Client: The target is ubiquitin-conjugating enzyme E2 15 from Schizosaccharomyces pombe: MPSSASEQLLRKQLKEIQKNPPQGFSVGLVDDKSIFEWEVMIIGPEDTLYEGGFFHATLSFPQDYPLMPPKMKFTTEIWHPNVHPNGEVCISILHPPGDDKYGYEDAGERWLPVHSPETILISVISMLSSPNDESPANIDAAKEFRENPQEFKKRVRRLVRRSIEMI

The starting binder is a nanobody, numbered sequentially: ELQLVESGGGLVQAGGSLTVSCAASGRISRSSRIGWSRQAPGKERELVAVIIFSGSKAYADTVKGRFTISRDNAKNTLYLQMNSLKPEDTAMYYCAARVKEGGFIAYWGQGTQVTVSG

Computed backbone of the complex, before any changes:
């Protein structure tokens, strides 16, 4: 059963982020039936390889939000070391607290209940600007980023073009 | 089956304004993405503005601050208000919708030409 507190918080946060969205983001619901499933449109940040792309993603919030982080998944094809081939975004702010498989991360870098959809989206901008190839979600992208940056750029730019050619 | 018909294109001087409209023949689902794309001669089609579910809007960086997308659900009509037009905005403007009906289906209009003279 979803918590009344979680629903109230998410409704407040949705209203706030729609009123003042982070630059390059547009946020809504996947459908009318659940406040726990959000749709995000992301314009690739200026001065990154992703510049000008139209990327779609979903945020799926757990029933015990904000104690646990949401999951974020790109539904537009993207090539990035920190985005799993299935589209799932893998950055520290989205990692559950106390998860030892991310022991290289400071506990303060993981999910904290004070975080919000806004802080998540700001972290996604940072991810797009500064890929972390040391703990990749996409091993092939991380290897290409590190070992063949010209080919990485070509692949990213091709996917950016593809993202703007489709509705 | 959804049909989209654009209108309102024409010739306008640089710095001017123009509104293009898109009439839909059927009801557009609230789960649909709907928007405007454009294609200049010799270039690939590019998204310009989109309304996603719940009414949130996104714009290409090249038009942000100058273009405004809106919809009138009672009239089944989508609008694009274009201000501070530049010659590089010259293109065929297409209305498009992506609808979930057992899978995603994309519908496109025939386009309306916008020409911005310098």
């Amino acid at each position: 059963m979803p918590s009344s507190a979680s629903e109230q918080l998410l409704r407040k946060q949705l209203k706030e982020i729609q009123k003042n969205p982070p630059q390059g983001f547009s946020v809504g619901l996947v459908d009318d039936k659940s406040i726990f499933e959000w749709e995000v449109m992301i314009i690739g940040p200026e001065d990154t390889l992703y510049e000008g792309g139209f990327f779609h993603a979903t945020l799926s919030f757990p029933q015990d939000y904000p104690l646990m982080p949401p999951k974020m998944k790109f539904t537009t094809e993207i090539w990035h070391p920190n985005v799993h081939p299935n589209g799932e975004v893998c950055i520290s702010i989205l990692h559950p607290p106390g998860d030892d498989k991310y022991g290289y991360e400071d506990a303060g870098e993981r999910w904290l209940p004070v975080h919000s959809p806004e802080t998540i989206l700001i972290s996604v901008i940072s991810m797009l600007s500064s890929p972390n190839d040391e703990s990749p979600a996409n091993i092939d992208a991380a290897k290409e980023f590190r070992e063949n940056p010209q080919e990485f750029k070509k692949r990213v730019r091709r996917l950016v073009r593809r993202s703007i050619e489709m509705i | 089956e959804l049909q989209l018909v654009e209108s309102g294109g024409g010739l306008v001087q640089a710095g001017g304004s123009l509104t293009v409209s898109c009439a839909a023949s059927g009801r557009i689902s609230r789960s649909s993405r709907i928007g405007w794309s454009r294609q200049a001669p010799g270039k690939e089609r590019e998204l310009v503005a989109v309304i996603i579910f719940s009414g949130s809007k996104a714009y290409a960086d090249t038009v942000k601050g100058r273009f405004t997308i809106s919809r009138d659900n009672a009239k089944n009509t989508l609008y694009l208000q274009m201000n501070s037009l530049k010659p590089e905005d010259t293109a065929m403007y297409y209305c498009a919708a992506r609808v979930k009906e057992g899978g995603f289906i994309a519908y496109w209009g025939q386009g309306t030409q916008v020409t911005v003279s310098g």

Consultant: All structures and binding changes here are computed predictions, not measurements.

Client: The binder's F53 rests against target residues L29 to D32, and its A96 against target I167. What consequence do F53K and A96T have for binding?

Consultant: Predicted binding becomes weaker, so the starting design stays. No reliable pose emerges, but losing the aromatic packing could contribute.

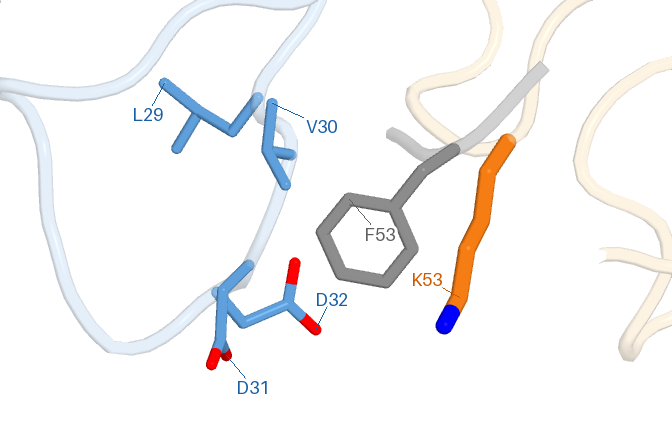
F53K by target L29 to D32, with the old side chain gray, the new one orange and target residues blue. Only one of the repeated predictions is pictured each time, with dashes for its possible hydrogen bonds; the description keeps to bonds found in a majority of the models.

Client: Binder K57 makes a backbone hydrogen bond with target S26, and binder R98 lies against target I167. Would F53W, K57N and R98V leave it binding any differently?

Consultant: Yes, more weakly in the model, so none is kept. The pose is uncertain, and the three effects can't be separated.

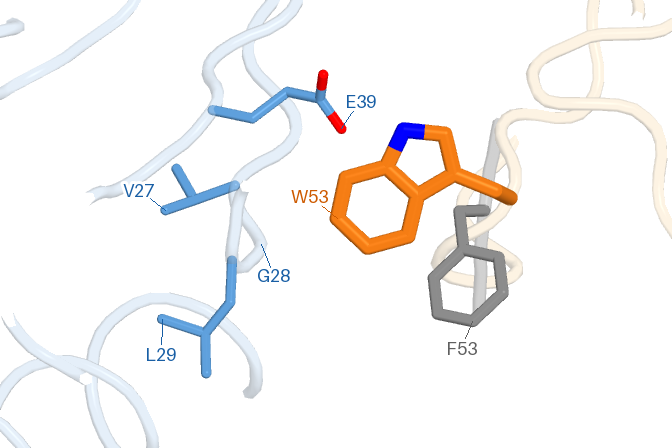
F53W near target V27, L29 and E39, with the old binder laid onto the new pose.

Client: Binder Y59 grazes target I43 and F54. Tell me whether Y59L affects binding when paired with A96Y, beside target I167.

Consultant: It seems to: predicted binding weakens greatly, and both are dropped. Tyrosine may be too bulky for the alanine's place, though there is no dependable pose to check.

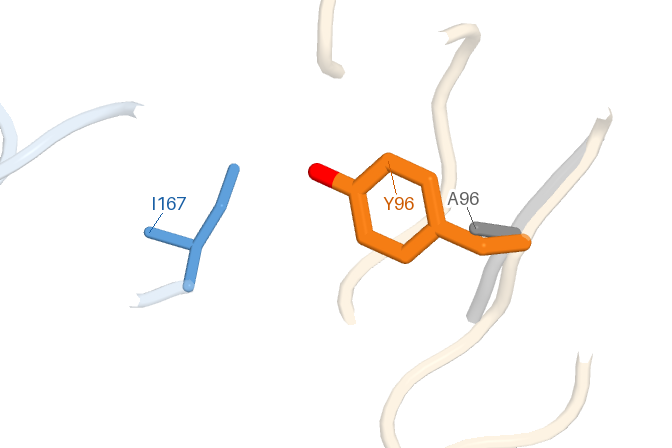
A96Y near target I167, with the old binder overlaid.

Client: Binder I52 contacts target E39, and binder S54 hydrogen-bonds to the target's L29 backbone. So if I introduce I52L, S54G and R98T, does binding go down?

Consultant: Yes, it is predicted to drop, and the start remains the best design so far. The structure is too uncertain to show why.

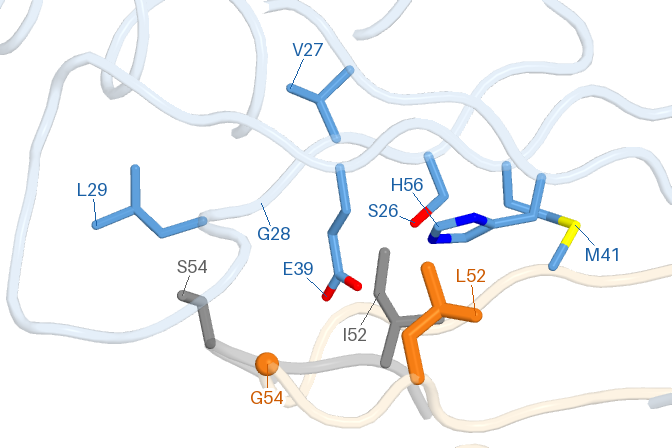
I52L and S54G near target S26, L29 and E39.

Client: Binder I34 has no steady target contact. With I34M, I52L and S54G, is binding tightened or loosened?

Consultant: Tightened, by the look of the prediction, and all three carry forward. L52 packs against target S26 and V27, G54 gives up the hydrogen bond, and M34 just brushes target I167. Compared with the previous step, keeping R98, adding M34 or both apparently makes the difference.

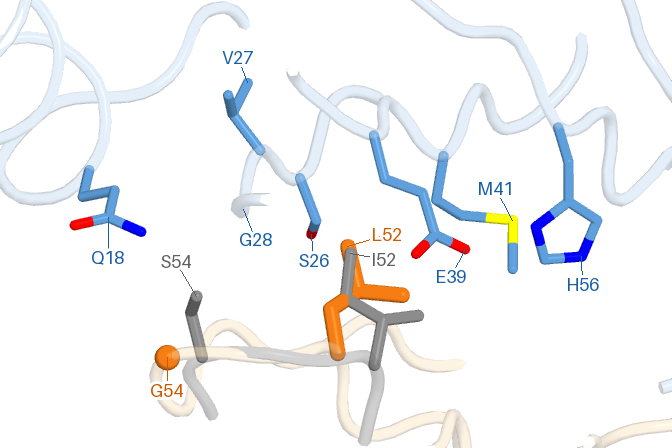
I52L and S54G near target S26, V27 and E39.

Client: Binder A58 only skims target S26 and M41, as binder A106 does target I167. What do A58L and A106V do to binding?

Consultant: Modelled binding becomes stronger, making this the best design so far. L58 spreads across target G24, F25, S26, M41, I43 and F54, while V106 meets target M166. The larger side chains probably bury hydrophobic surface that alanine hardly reaches. The pose also shifts: binder R33 loses a salt bridge to target E39 but hydrogen-bonds to the I167 backbone, and binder E44 escapes the like charge of target E165.

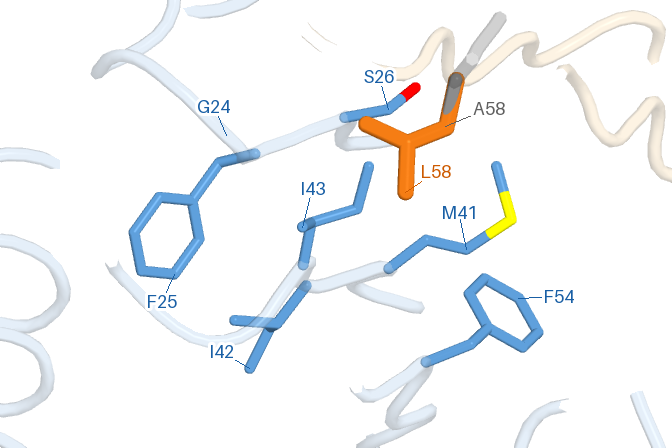
A58L near target F25, M41, I43 and F54.

Client: With binder M34 brushing target I167 and binder V106 against target M166, would M34V and V106N change binding?

Consultant: Yes, it is predicted to be far weaker, so neither stays. No trustworthy pose results, but polar asparagine may be a poor partner for methionine.

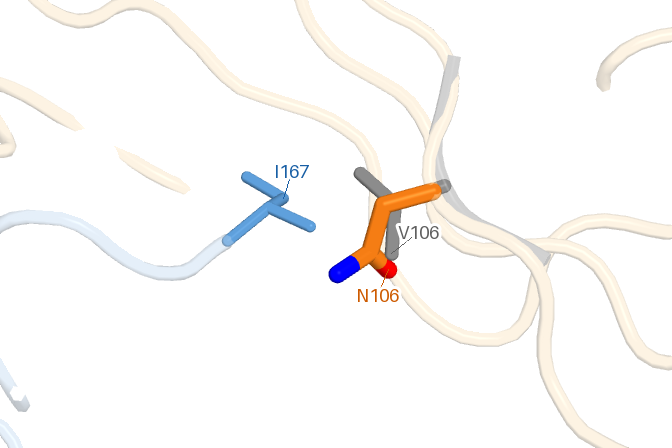
V106N near target I167, with the old binder overlaid.

Client: Binder R33 hydrogen-bonds to target H56 and I167, while binder S56 lightly touches target S26 to G28 and M41. Tell me whether R33H and S56M affect binding.

Consultant: They seem to: computed binding weakens sharply, and both are discarded. The pose is unresolved, though the shorter histidine plausibly cannot reach the arginine's partners.

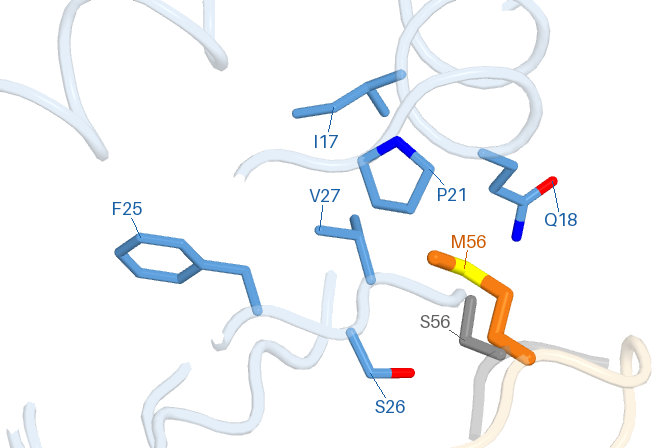
S56M near target Q18, F25 and S26, with the old binder overlaid.

Client: Binder L52 now sits against target E39 and M41, and binder R98 still meets target I167. If I introduce L52R and R98W, does binding go down?

Consultant: Yes, it drops steeply in the prediction, so both are rejected. Without a reliable pose, charge beside M41 and crowding at I167 are only possible explanations.

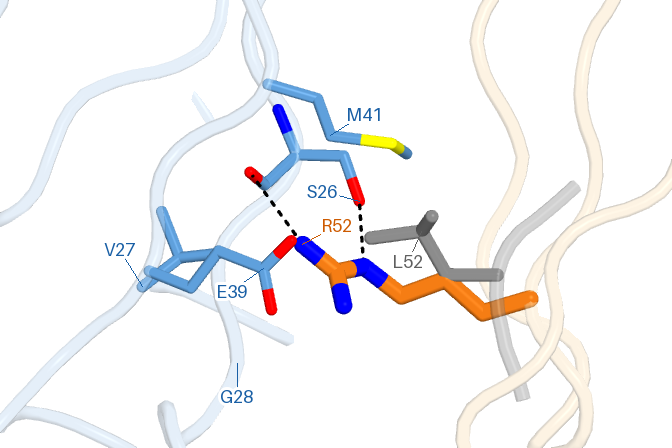
L52R near target E39 and M41, with the old binder overlaid.

Client: M34L and R98V change two binder residues touching target I167. Is binding tightened or loosened?

Consultant: Greatly loosened, going by the model, and neither is kept. V98 still packs against I167, but L34 has no steady contact. Binder L58 loses target F25, and binder D61 loses target Q23. Other contacts form, however, so this doesn't fully explain so large a fall.

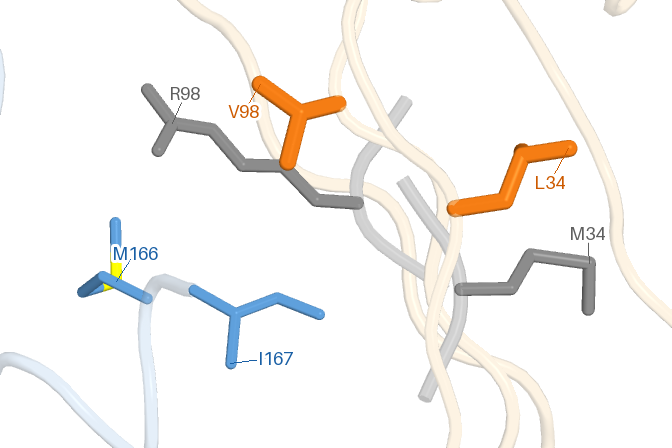
R98V and M34L near target M166 and I167.

Client: Binder S56 skims the target's S26 strand, binder E101 has no steady partner, and binder V106 contacts target M166. What consequence do S56N, E101D and V106T have?

Consultant: Essentially none; predicted binding is about the same, so they aren't adopted. N56 and T106 hydrogen-bond to the backbones of target V27 and M166 respectively, and D101 stays free. Binder K57 loses its bond to target S26, so gains and losses may cancel.

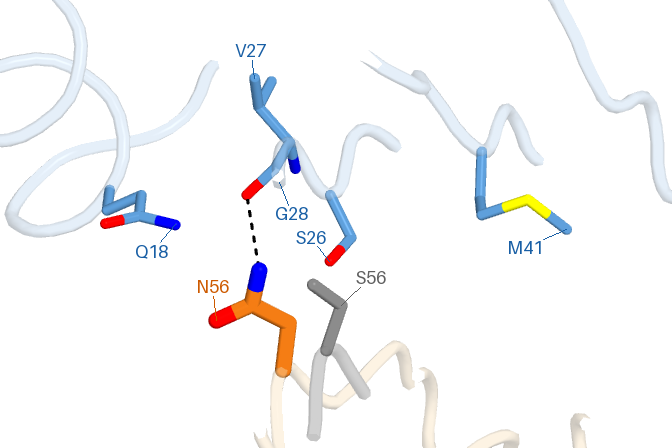
S56N near target S26, V27 and G28.

Client: Along that same target strand, would S56G and K57T leave the nanobody binding any differently?

Consultant: No, essentially no differently in the model, and the best design so far stands. G56 grazes target S26, and T57 keeps the hydrogen bond to it, presumably because a backbone bond doesn't need lysine's side chain.

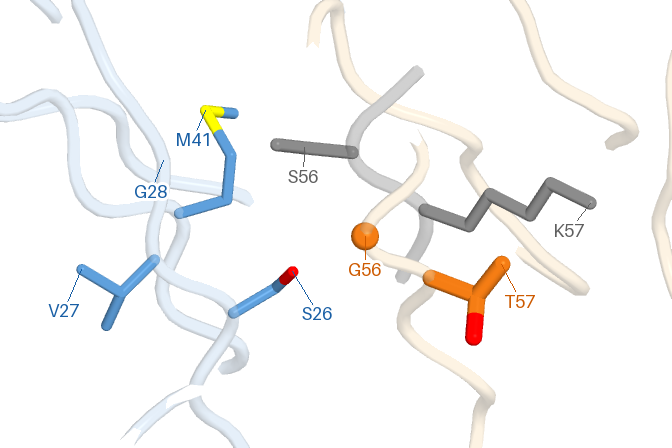
S56G and K57T near target S26, V27 and M41.

Client: Binder V50 rests on target F54, and binder R98 on target I167. Tell me whether V50I and R98I affect binding.

Consultant: They seem to: predicted binding weakens severely, so both go. No firm pose explains it, although every step replacing R98 has fared worse.

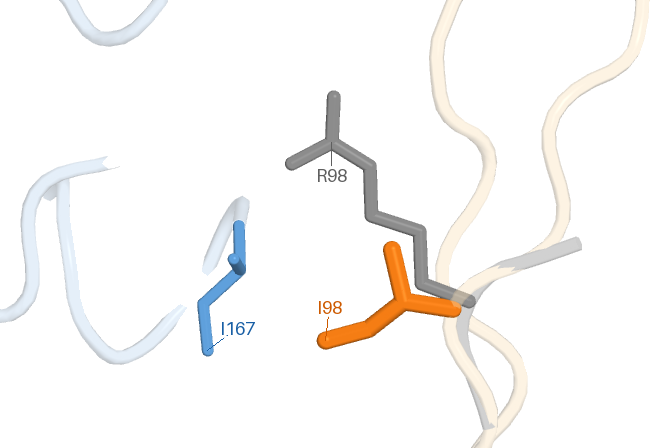
R98I near target I167, with the old binder overlaid.

Client: Binder F53 now lacks any steady contact, and binder S56 still only skims the strand. So if I introduce F53R and S56N, does binding go down?

Consultant: No, it is predicted to go up, and both carry forward. R53 forms a salt bridge with target E39 and hydrogen-bonds to the L29 and V30 backbones. N56 bonds to target S26, and binder E44 pairs with target R161. Arginine looks the likelier contributor, since S56N also appears in a neutral step, but neither substitution is isolated.

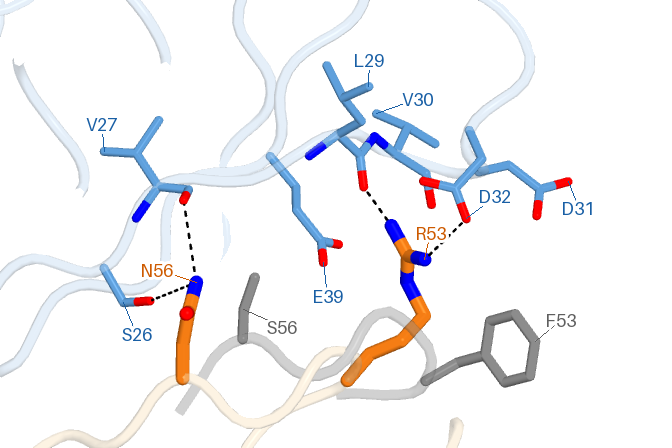
F53R and S56N near target S26, L29, V30 and E39.

Client: Binder R53 holds those partners, and binder A96 now grazes target I167. With R53Q and A96L, is binding tightened or loosened?

Consultant: Loosened, by the look of the model, so neither is kept. L96 packs against I167, but Q53 scarcely reaches target E39, and binder E44 loses its salt bridge. The added packing probably can't repay the lost charge pairs and hydrogen bonds.

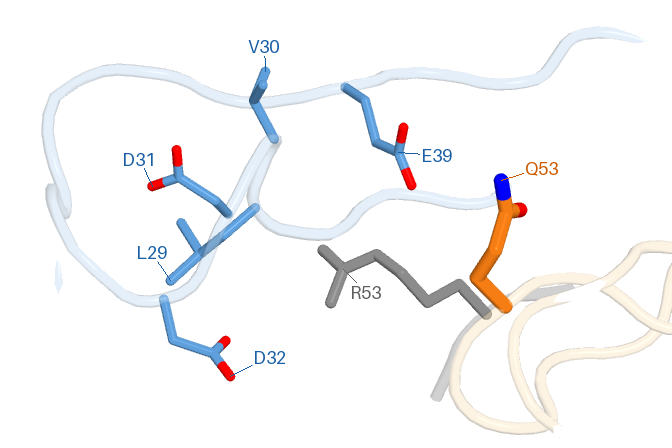
R53Q near target L29, V30 and E39.

Client: Which design is best overall?

Consultant: The one carrying I34M, I52L, F53R, S54G, S56N, A58L and A106V, which has a confidently modelled interface and is predicted to bind far better than the start: ELQLVESGGGLVQAGGSLTVSCAASGRISRSSRMGWSRQAPGKERELVAVILRGGNKLYADTVKGRFTISRDNAKNTLYLQMNSLKPEDTAMYYCAARVKEGGFIVYWGQGTQVTVSG

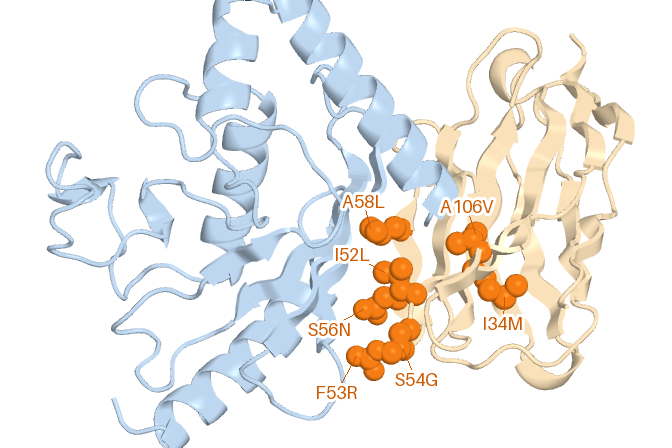
The whole final complex, with the target pale blue, the binder pale orange and changed side chains as orange spheres.

Client: What does this target want from a binder?

Consultant: The predictions favor a hydrophobic core, with binder L47, V50, L52 and L58 covering target M41, I43 and F54. Around it, they favor a long positive side chain at binder position 53 for target E39, and an acidic one at 44 for target R161. Binder N56 hydrogen-bonds to target S26, though positions 56 and 57 tolerate some small replacements.

The target's C-terminal end is held by binder W108 against E165, a compact valine at 106 against M166, and arginines at 33 and 98 engaging I167. Threonine also seems tolerated at 106.

The predictions argue against replacing binder R33, R53 or R98, enlarging A96, or placing arginine at 52 or asparagine at 106. Each warning is an inference, because those substitutions always come with others.